# Fitting a nanobody to a glycine betaine transporter's binding domain

The target is an ABC-type glycine betaine transport system substrate-binding domain-containing protein from Enterobacterales: MRLTSRLLGLLSATLLFTASVHAAPLILATKSFTEQHILSALTVQYLQKKGFQVQPQTNIATVISRNAMINKQVDMTWEYTGTSLIIFNHIKERMTPEQSYETVKRLDAKHGLVWLKPADMNNTYAFAMQRKRAEDEHINTMTF

The starting binder is a nanobody (VHH): EVQLVESGGGLVQAGGSLRLSCVASGITLSSYFQAWYRQPPGNERDWVATIEGGFTEYADSVKGRFTVSRDNAKNTLYLQMNSLEPEDTATYYCWDARFSIWGQGTLVTVSS

Modelled complex:
């Protein structure tokens, strides 16, 4: 009698794990230059260690990566804050790295993007995610 | 120290051509993301073109007339401008994404 109850409990746990296996991998857009490949490899290792499936897509140009994130075809990327400030948000004023990061974070929220900065990185380069995907996966910090 | 220095601007008649150069020092341009912008007199700075690796993009107003390119051996970004129009009159700036830095600009004047 107790053995059959344990088997039913195991089947319930198995069904929960199959729901988790249906989650799409996190798509990480990676640009063609060396720093991007290094950051991508670190990001993949970090997130895999936390139990996520990650699919890097290499050689994705900056403008393509931006559009793909807004259109939910890509979940995350490493991006220069100056690129989003100047190219994507059309801000022409010179800003400090700290001002640039905070401004981009506020403006890109209107496009469904969230910006995360690792504690020990400067504000010229940061991690951007599609907001719904970050919320669904409970990703609110990046710690390396 | 990182610097970008634009040159090649000048006075040209409508229909003419110019080639702008942007020489970088303190960084290697390589395959990183760079752009050309222009600021018409009394107006805001407008995007012209981007280059990243082999990928290029252009503003609609210059598409088919302007070509951005890079010579990594000379660490120089170029803007070839053909079929120039008076509306192309502006100070032209290059920009690099990594340091979010601008050059000093080079003035292009297109006379009718």
């Amino acid at each position: 009698m107790r053995l059959t109850s344990r088997l039913l409990g195991l089947l319930s746990a198995t069904l929960l794990f199959t729901a988790s296996v249906h989650a799409a991998p996190l798509i990480l857009a990676t640009k063609s230059f060396t720093e991007q490949h290094i950051l991508s490899a670190l990001t993949v290792q970090y997130l895999q260690k936390k139990g996520f499936q990650v699919q890097p897509q290499t050689n994705i140009a900056t403008v393509i990566s931006r559009n793909a994130m807004i259109n939910k075809q890509v979940d995350m990327t490493w991006e220069y804050t100056g690129t989003s400030l100047i190219i994507f948000n059309h801000i022409k004023e010179r800003m400090t790295p700290e001002q640039s990061y905070e401004t981009v974070k506020r403006l890109d929220a209107k496009h469904g993007l969230v910006w995360l900065k690792p504690a020990d990185m400067n504000n010229t380069y940061a991690f951007a995610m599609q907001r719904k995907r970050a919320e669904d996966e409970h990703i609110n910090t990046m710690t390396f | 120290e990182v610097q970008l220095v634009e040159s090649g601007g000048g006075l040209v008649q409508a229909g003419g051509s110019l080639r702008l150069s942007c020489v970088a020092s303190g960084i290697t341009l390589s395959s990183y993301f760079q752009a050309w912008y222009r600021q018409p007199p009394g107006n805001e700075r407008d995007w012209v073109a981007t280059i990243e690796g082999g990928f290029t993009e252009y503003a609609d107003s210059v598409k088919g007339r302007f070509t951005v390119s890079r010579d990594n051996a000379k660490n120089t970004l170029y803007l070839q401008m053909n079929s120039l129009e008076p509306e192309d009159t502006a100070t032209y700036y290059c920009w690099d994404a990594r340091f979010s830095i601008w050059g000093q600009g080079t003035l292009v004047t297109v006379s009718s």

The site on the target includes a loop and helix spanning Lys31 to Glu35, a patch from Ala61 to Ile64, and Tyr80 on a strand. Beyond Tyr80 come a helix bearing Thr83, Ile86 and Ile87, and a loop from Lys92 to Met95.

All structures and outcomes here are computed predictions, not laboratory measurements. Numbering is sequential along each chain, without an antibody scheme. Each variant is built on and compared with the parent, the best design so far.

## The polar contacts and the isoleucine helix

What does Y32L+E52T do? It is expected to hurt badly, and yields no reliable model of the complex. In the parent, the binder's Tyr32 hydrogen-bonds to the target's Glu35, while its Glu52 bonds to the target's Thr62, backbone included. Leucine cannot hydrogen-bond through its side chain and threonine has less reach, so both links may be lost.

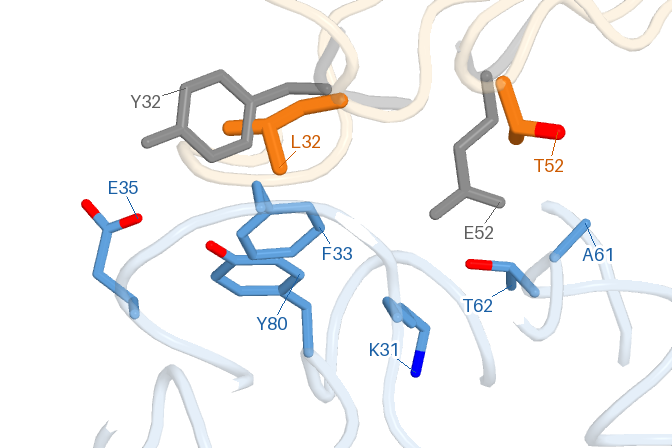
Y32L+E52T, laid onto the parent's pose near the target's Phe33, Glu35 and Thr62, with old side chains gray, new ones orange and target residues blue. In every panel, a dashed line is a polar contact in that particular model; a bond that most other predictions lack is treated as absent in the text.

How does F55Y+W95V fare? The calculation favors it, and it becomes the parent. The binder's Tyr55 covers the target's Ala61, Val63 and Ile64, as phenylalanine did. Its Val95 only grazes the helix that tryptophan lay against, but its Ala97 now packs on the target's Thr83 and Ile87 and forms a backbone-to-backbone hydrogen bond with Thr83. Removing bulk may let CDR3 settle closer, though neither mutation is tested alone.

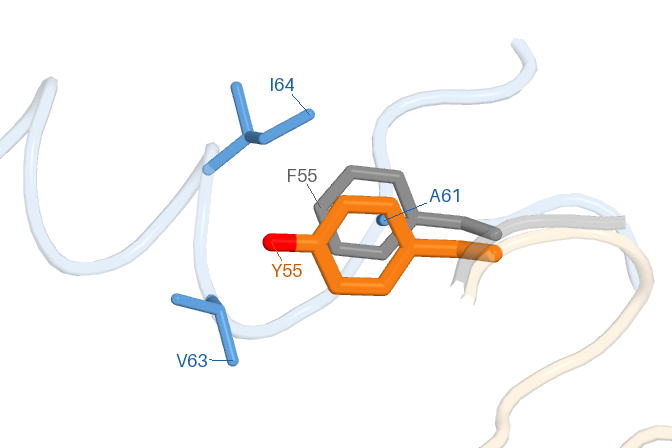
F55Y beside the target's Ala61, Val63 and Ile64.

What about T56L+S100N? No real change is expected, so the parent stays. The binder's CDR2 position 56 has no lasting contact either way. In CDR3, Asn100 turns serine's glancing contacts into packing on the target's Ile86 and a hydrogen bond to its Glu93 backbone. An added bond need not mean a better design.

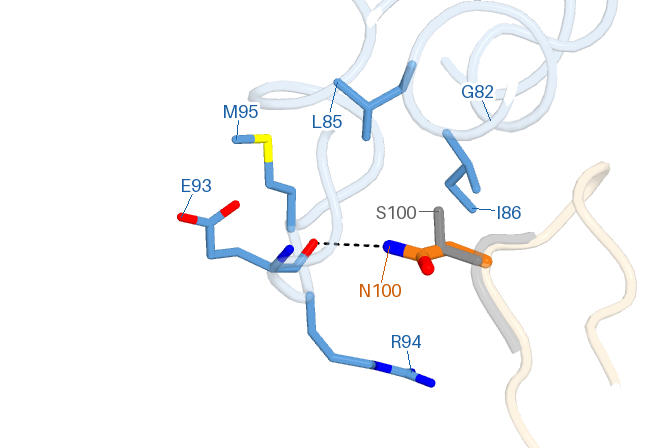
S100N near the target's Ile86, Glu93 and Arg94.

## Around the target's Thr62 and Thr83

Where does E52Q+F99L+S100F lead? The calculation disfavors it, and the binder shifts on the target. Its Gln52 gives up glutamate's hydrogen bonds to the target's Thr62, and its Leu99 loses phenylalanine's packing on the target's Tyr80 and Thr124. The binder's Phe100 finds the target's Ile86, Ile91 and Met95, but this hydrophobic contact apparently fails to compensate.

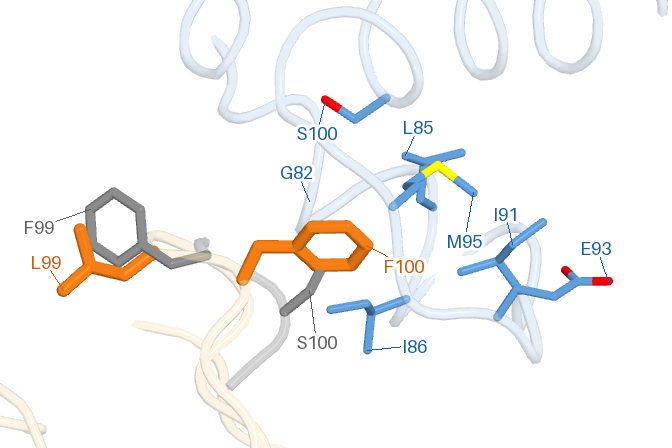
S100F and F99L, with the target's Ile86, Ile91 and Met95.

What happens with F33W+A97P? This pair is expected to hurt. The binder's Trp33 adds a hydrogen bond to the target's Thr83 while leaving its Val63, and Pro97 keeps alanine's contacts. Nearby, the binder's Tyr32 trades the target's Glu35 for Glu79 and Thr83, and its Phe99 leaves the target's Tyr80. The larger ring or the stiffer loop may displace these neighbors.

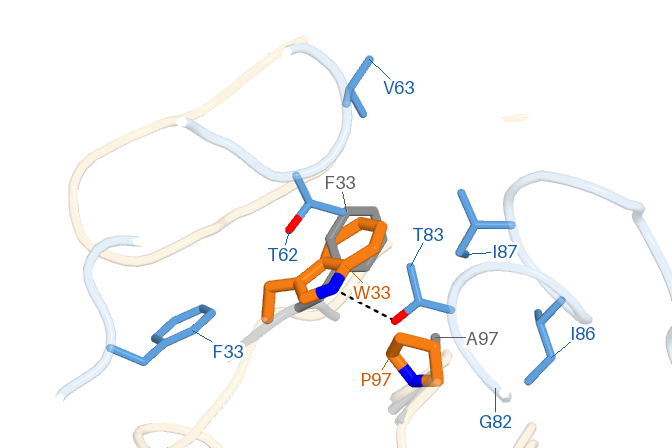
F33W and A97P among the target's Thr62, Thr83 and Ile87.

How does S31M+E52N+A97R compare? It is strongly disfavored, with no dependable docking geometry. The binder's Ser31 was marginal, but asparagine may be too short to replace its Glu52 at the target's Thr62. Arginine also brings bulk and charge where the binder's Ala97 sat close against the helix.

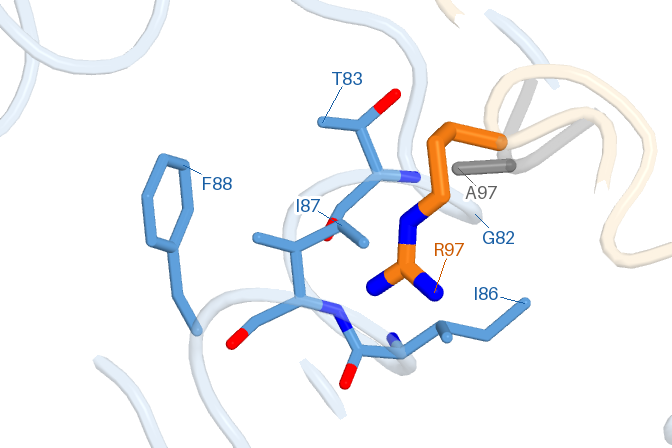
A97R, laid onto the parent's pose by the target's Thr83, Ile86 and Ile87.

And S31D+F33L+S100N? These mutations are expected to help, and all are carried forward. The binder's Asp31, like serine, only brushes the target's Phe33. Its Leu33 keeps the target's Thr62 and Ile87 while releasing Val63 and Thr83, and its Asn100 again bonds to the target's Glu93 backbone. The binder's framework Tyr37 also gains a hydrogen bond to the target's Ile86 backbone. Since S100N made no difference alongside T56L, the CDR1 mutations may matter more, perhaps through leucine's easier fit.

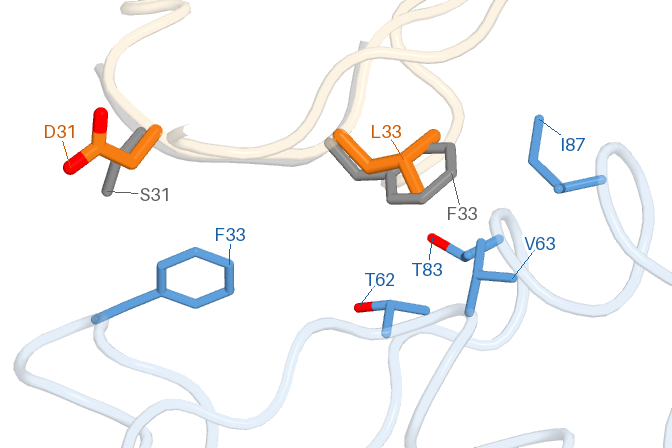
F33L and S31D near the target's Phe33, Thr62 and Ile87.

## The aromatic contacts and the loop edges

What comes of D31Y+R98M+F99L? The calculation disfavors it heavily. The binder's Tyr31 remains peripheral, and its Met98 keeps arginine's contact with the target's Tyr80 while adding Lys31. However, the binder's Leu99 loses the packing phenylalanine had on that tyrosine, and its Tyr32 leaves the target's Phe33 and Glu35. These losses plausibly account for the drop.

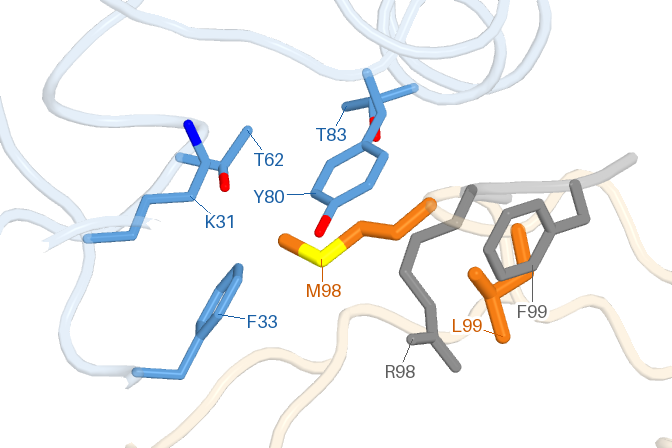
R98M and F99L near the target's Lys31 and Tyr80.

Does Q34M+T56L+E57D change the picture? The calculation is essentially indifferent, and the parent is kept. The binder's positions 34 and 56 stay off the target, and shortening its Glu57 removes only a faint touch on the target's Val63. The binder's Tyr32 and Ala97 lose some packing at no evident cost.

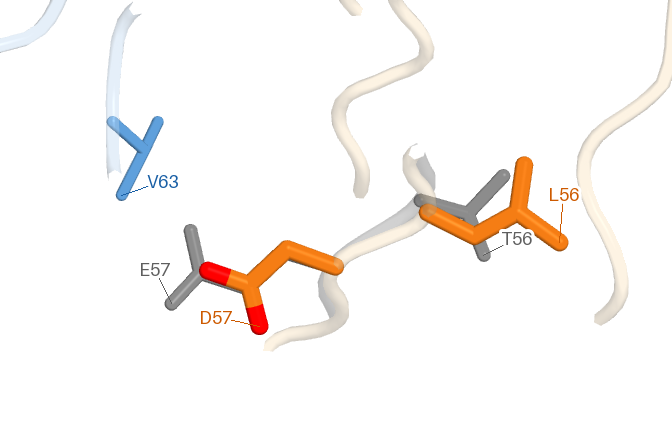
E57D and T56L, with the target's Val63.

What is the effect of Y32H+Y55V? It is expected to hurt. The binder's His32 still touches the target's Phe33 and picks up Tyr80, but loses the hydrogen bond to Glu35. Its Val55 no longer covers the target's Ala61, Val63 and Ile64. Both replacements probably lack the reach of tyrosine.

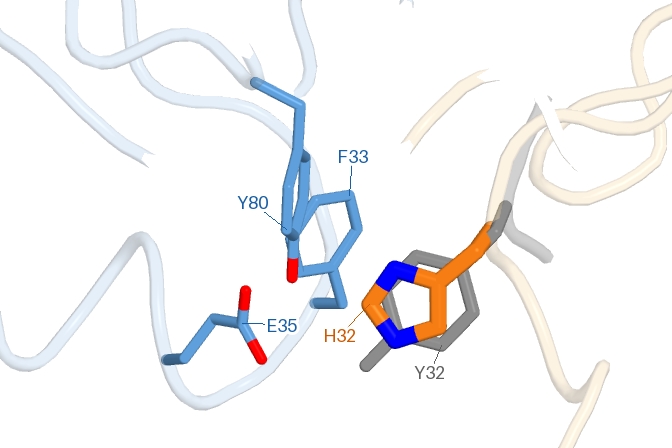
Y32H beside the target's Phe33, Glu35 and Tyr80.

How about G54S+E57D? It comes out about level with the parent and is not kept. The binder's position 54 makes no steady contact as glycine or serine, and its Asp57 again falls short of the target's Val63. This edge of CDR2 seems to contribute little.

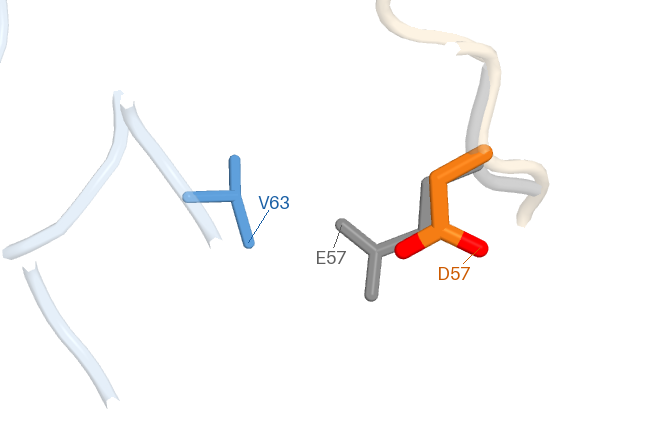
E57D near the target's Val63.

What does S30G+Q34M bring? It is favored by the calculation and becomes the parent. Neither CDR1 position holds a steady contact before or after, and the binder's Ala97 even loses packing on the target's Thr83, so contacts do not explain the gain. Glycine's flexibility or methionine's packing within the nanobody could contribute, although Q34M brought no gain in its earlier combination.

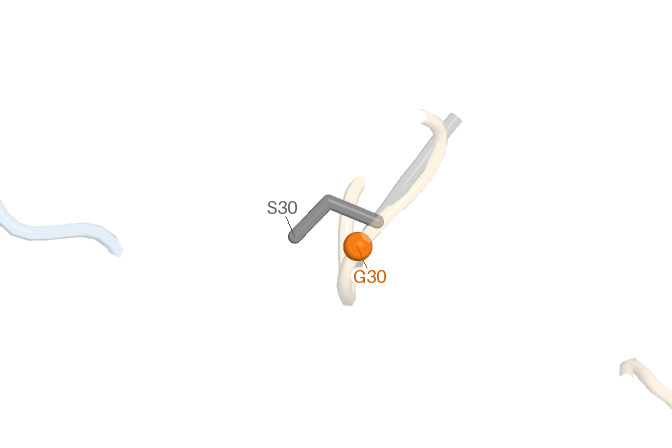
S30G, with no target residue close enough to draw.

## CDR3 between the target's Tyr80 and Ile87

How is L33M+R98M judged? It is expected to hurt considerably. The binder's Met33 adds the target's Thr83 to leucine's contacts, and its Met98 touches the target's Phe33 as well as Tyr80. Yet the binder's Asn100 loses its bond to the target's Glu93, and its Tyr37 and Trp102 stop packing on the target's Lys92, despite a new salt bridge there from binder Glu44. Local gains may come at the expense of the wider fit.

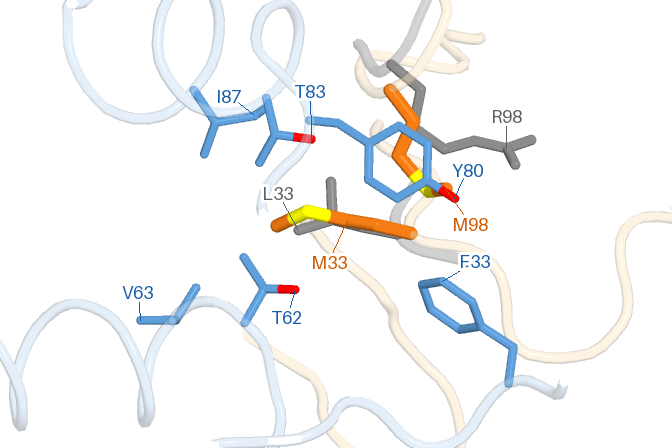
L33M and R98M around the target's Phe33, Tyr80 and Thr83.

What follows from A97I+N100W? The calculation strongly disfavors it. The binder's Ile97 and Trp100 both spread over more of the helix, but the hydrogen bonds their predecessors made to the target's Thr83 and Glu93 backbones disappear. The binder's Tyr32 also loses the target's Glu35. The added bulk probably prevents the close approach these bonds need.

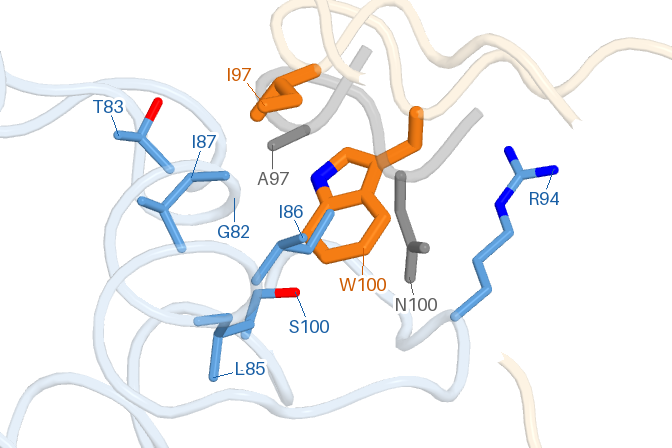
N100W and A97I along the target's Thr83, Ile86, Ile87 and Arg94.

Where does D31V+R98Y land? It is expected to hurt a great deal. The binder's Val31 packs on the target's Phe33, which aspartate only skimmed, and its Tyr98 adds that ring to arginine's contact with the target's Tyr80. Meanwhile, the binder's Tyr32 loses its bond to the target's Glu35. Extra hydrophobic packing here seems a poor exchange for that polar link.

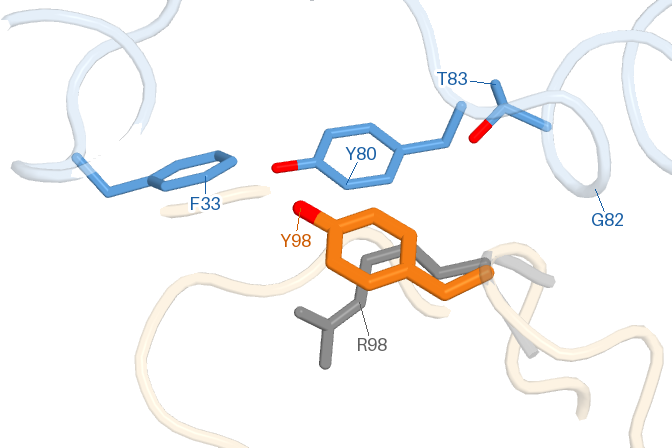
R98Y by the target's Phe33 and Tyr80.

What does A97D+R98M do? It is sharply disfavored, and no trustworthy complex emerges. Aspartate puts a charge where the binder's Ala97 met the target's Ile86 and Ile87, a likely costly place to bury one. Methionine also replaces the binder's arginine beside the target's Tyr80, so the blame cannot be divided.

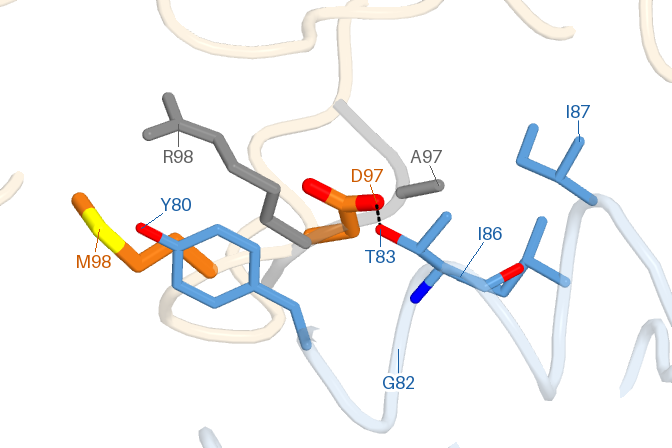
A97D and R98M, laid onto the parent's pose near the target's Tyr80, Ile86 and Ile87.

## What this target wants

The best design carries S30G+S31D+F33L+Q34M+F55Y+W95V+S100N, has a confidently modelled interface, and is strongly favored over the start: EVQLVESGGGLVQAGGSLRLSCVASGITLGDYLMAWYRQPPGNERDWVATIEGGYTEYADSVKGRFTVSRDNAKNTLYLQMNSLEPEDTATYYCVDARFNIWGQGTLVTVSS

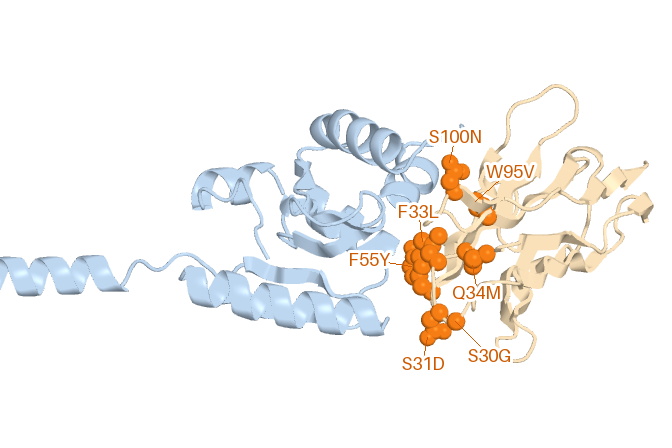
The final complex, with the target pale blue, the binder pale orange and side chains that differ from the start as orange spheres.

The predictions favor keeping two polar anchors on the binder: Tyr32, bonded to the target's Glu35, and Glu52, bonded to its Thr62. They also favor aromatic rings at binder position 55, over the target's Ala61, Val63 and Ile64, and at position 99, against its Tyr80. That tyrosine also meets the binder's Arg98. Every variant replacing this arginine is strongly disfavored, though each carries other mutations too.

Against the isoleucine helix, the calculation prefers modest side chains on the binder: Leu33, Val95, Asn100 and a small Ala97 whose backbone can reach the target's Thr83. The binder's framework Tyr37, Arg45 and Trp102 complete the interface around the target's Ile86 and Lys92, while its positions 54, 56 and 57 appear tolerant.

The changes to avoid, by these predictions, are shortening the polar anchors, putting bulk or charge at binder position 97, and adding hydrophobic contact at the cost of existing hydrogen bonds.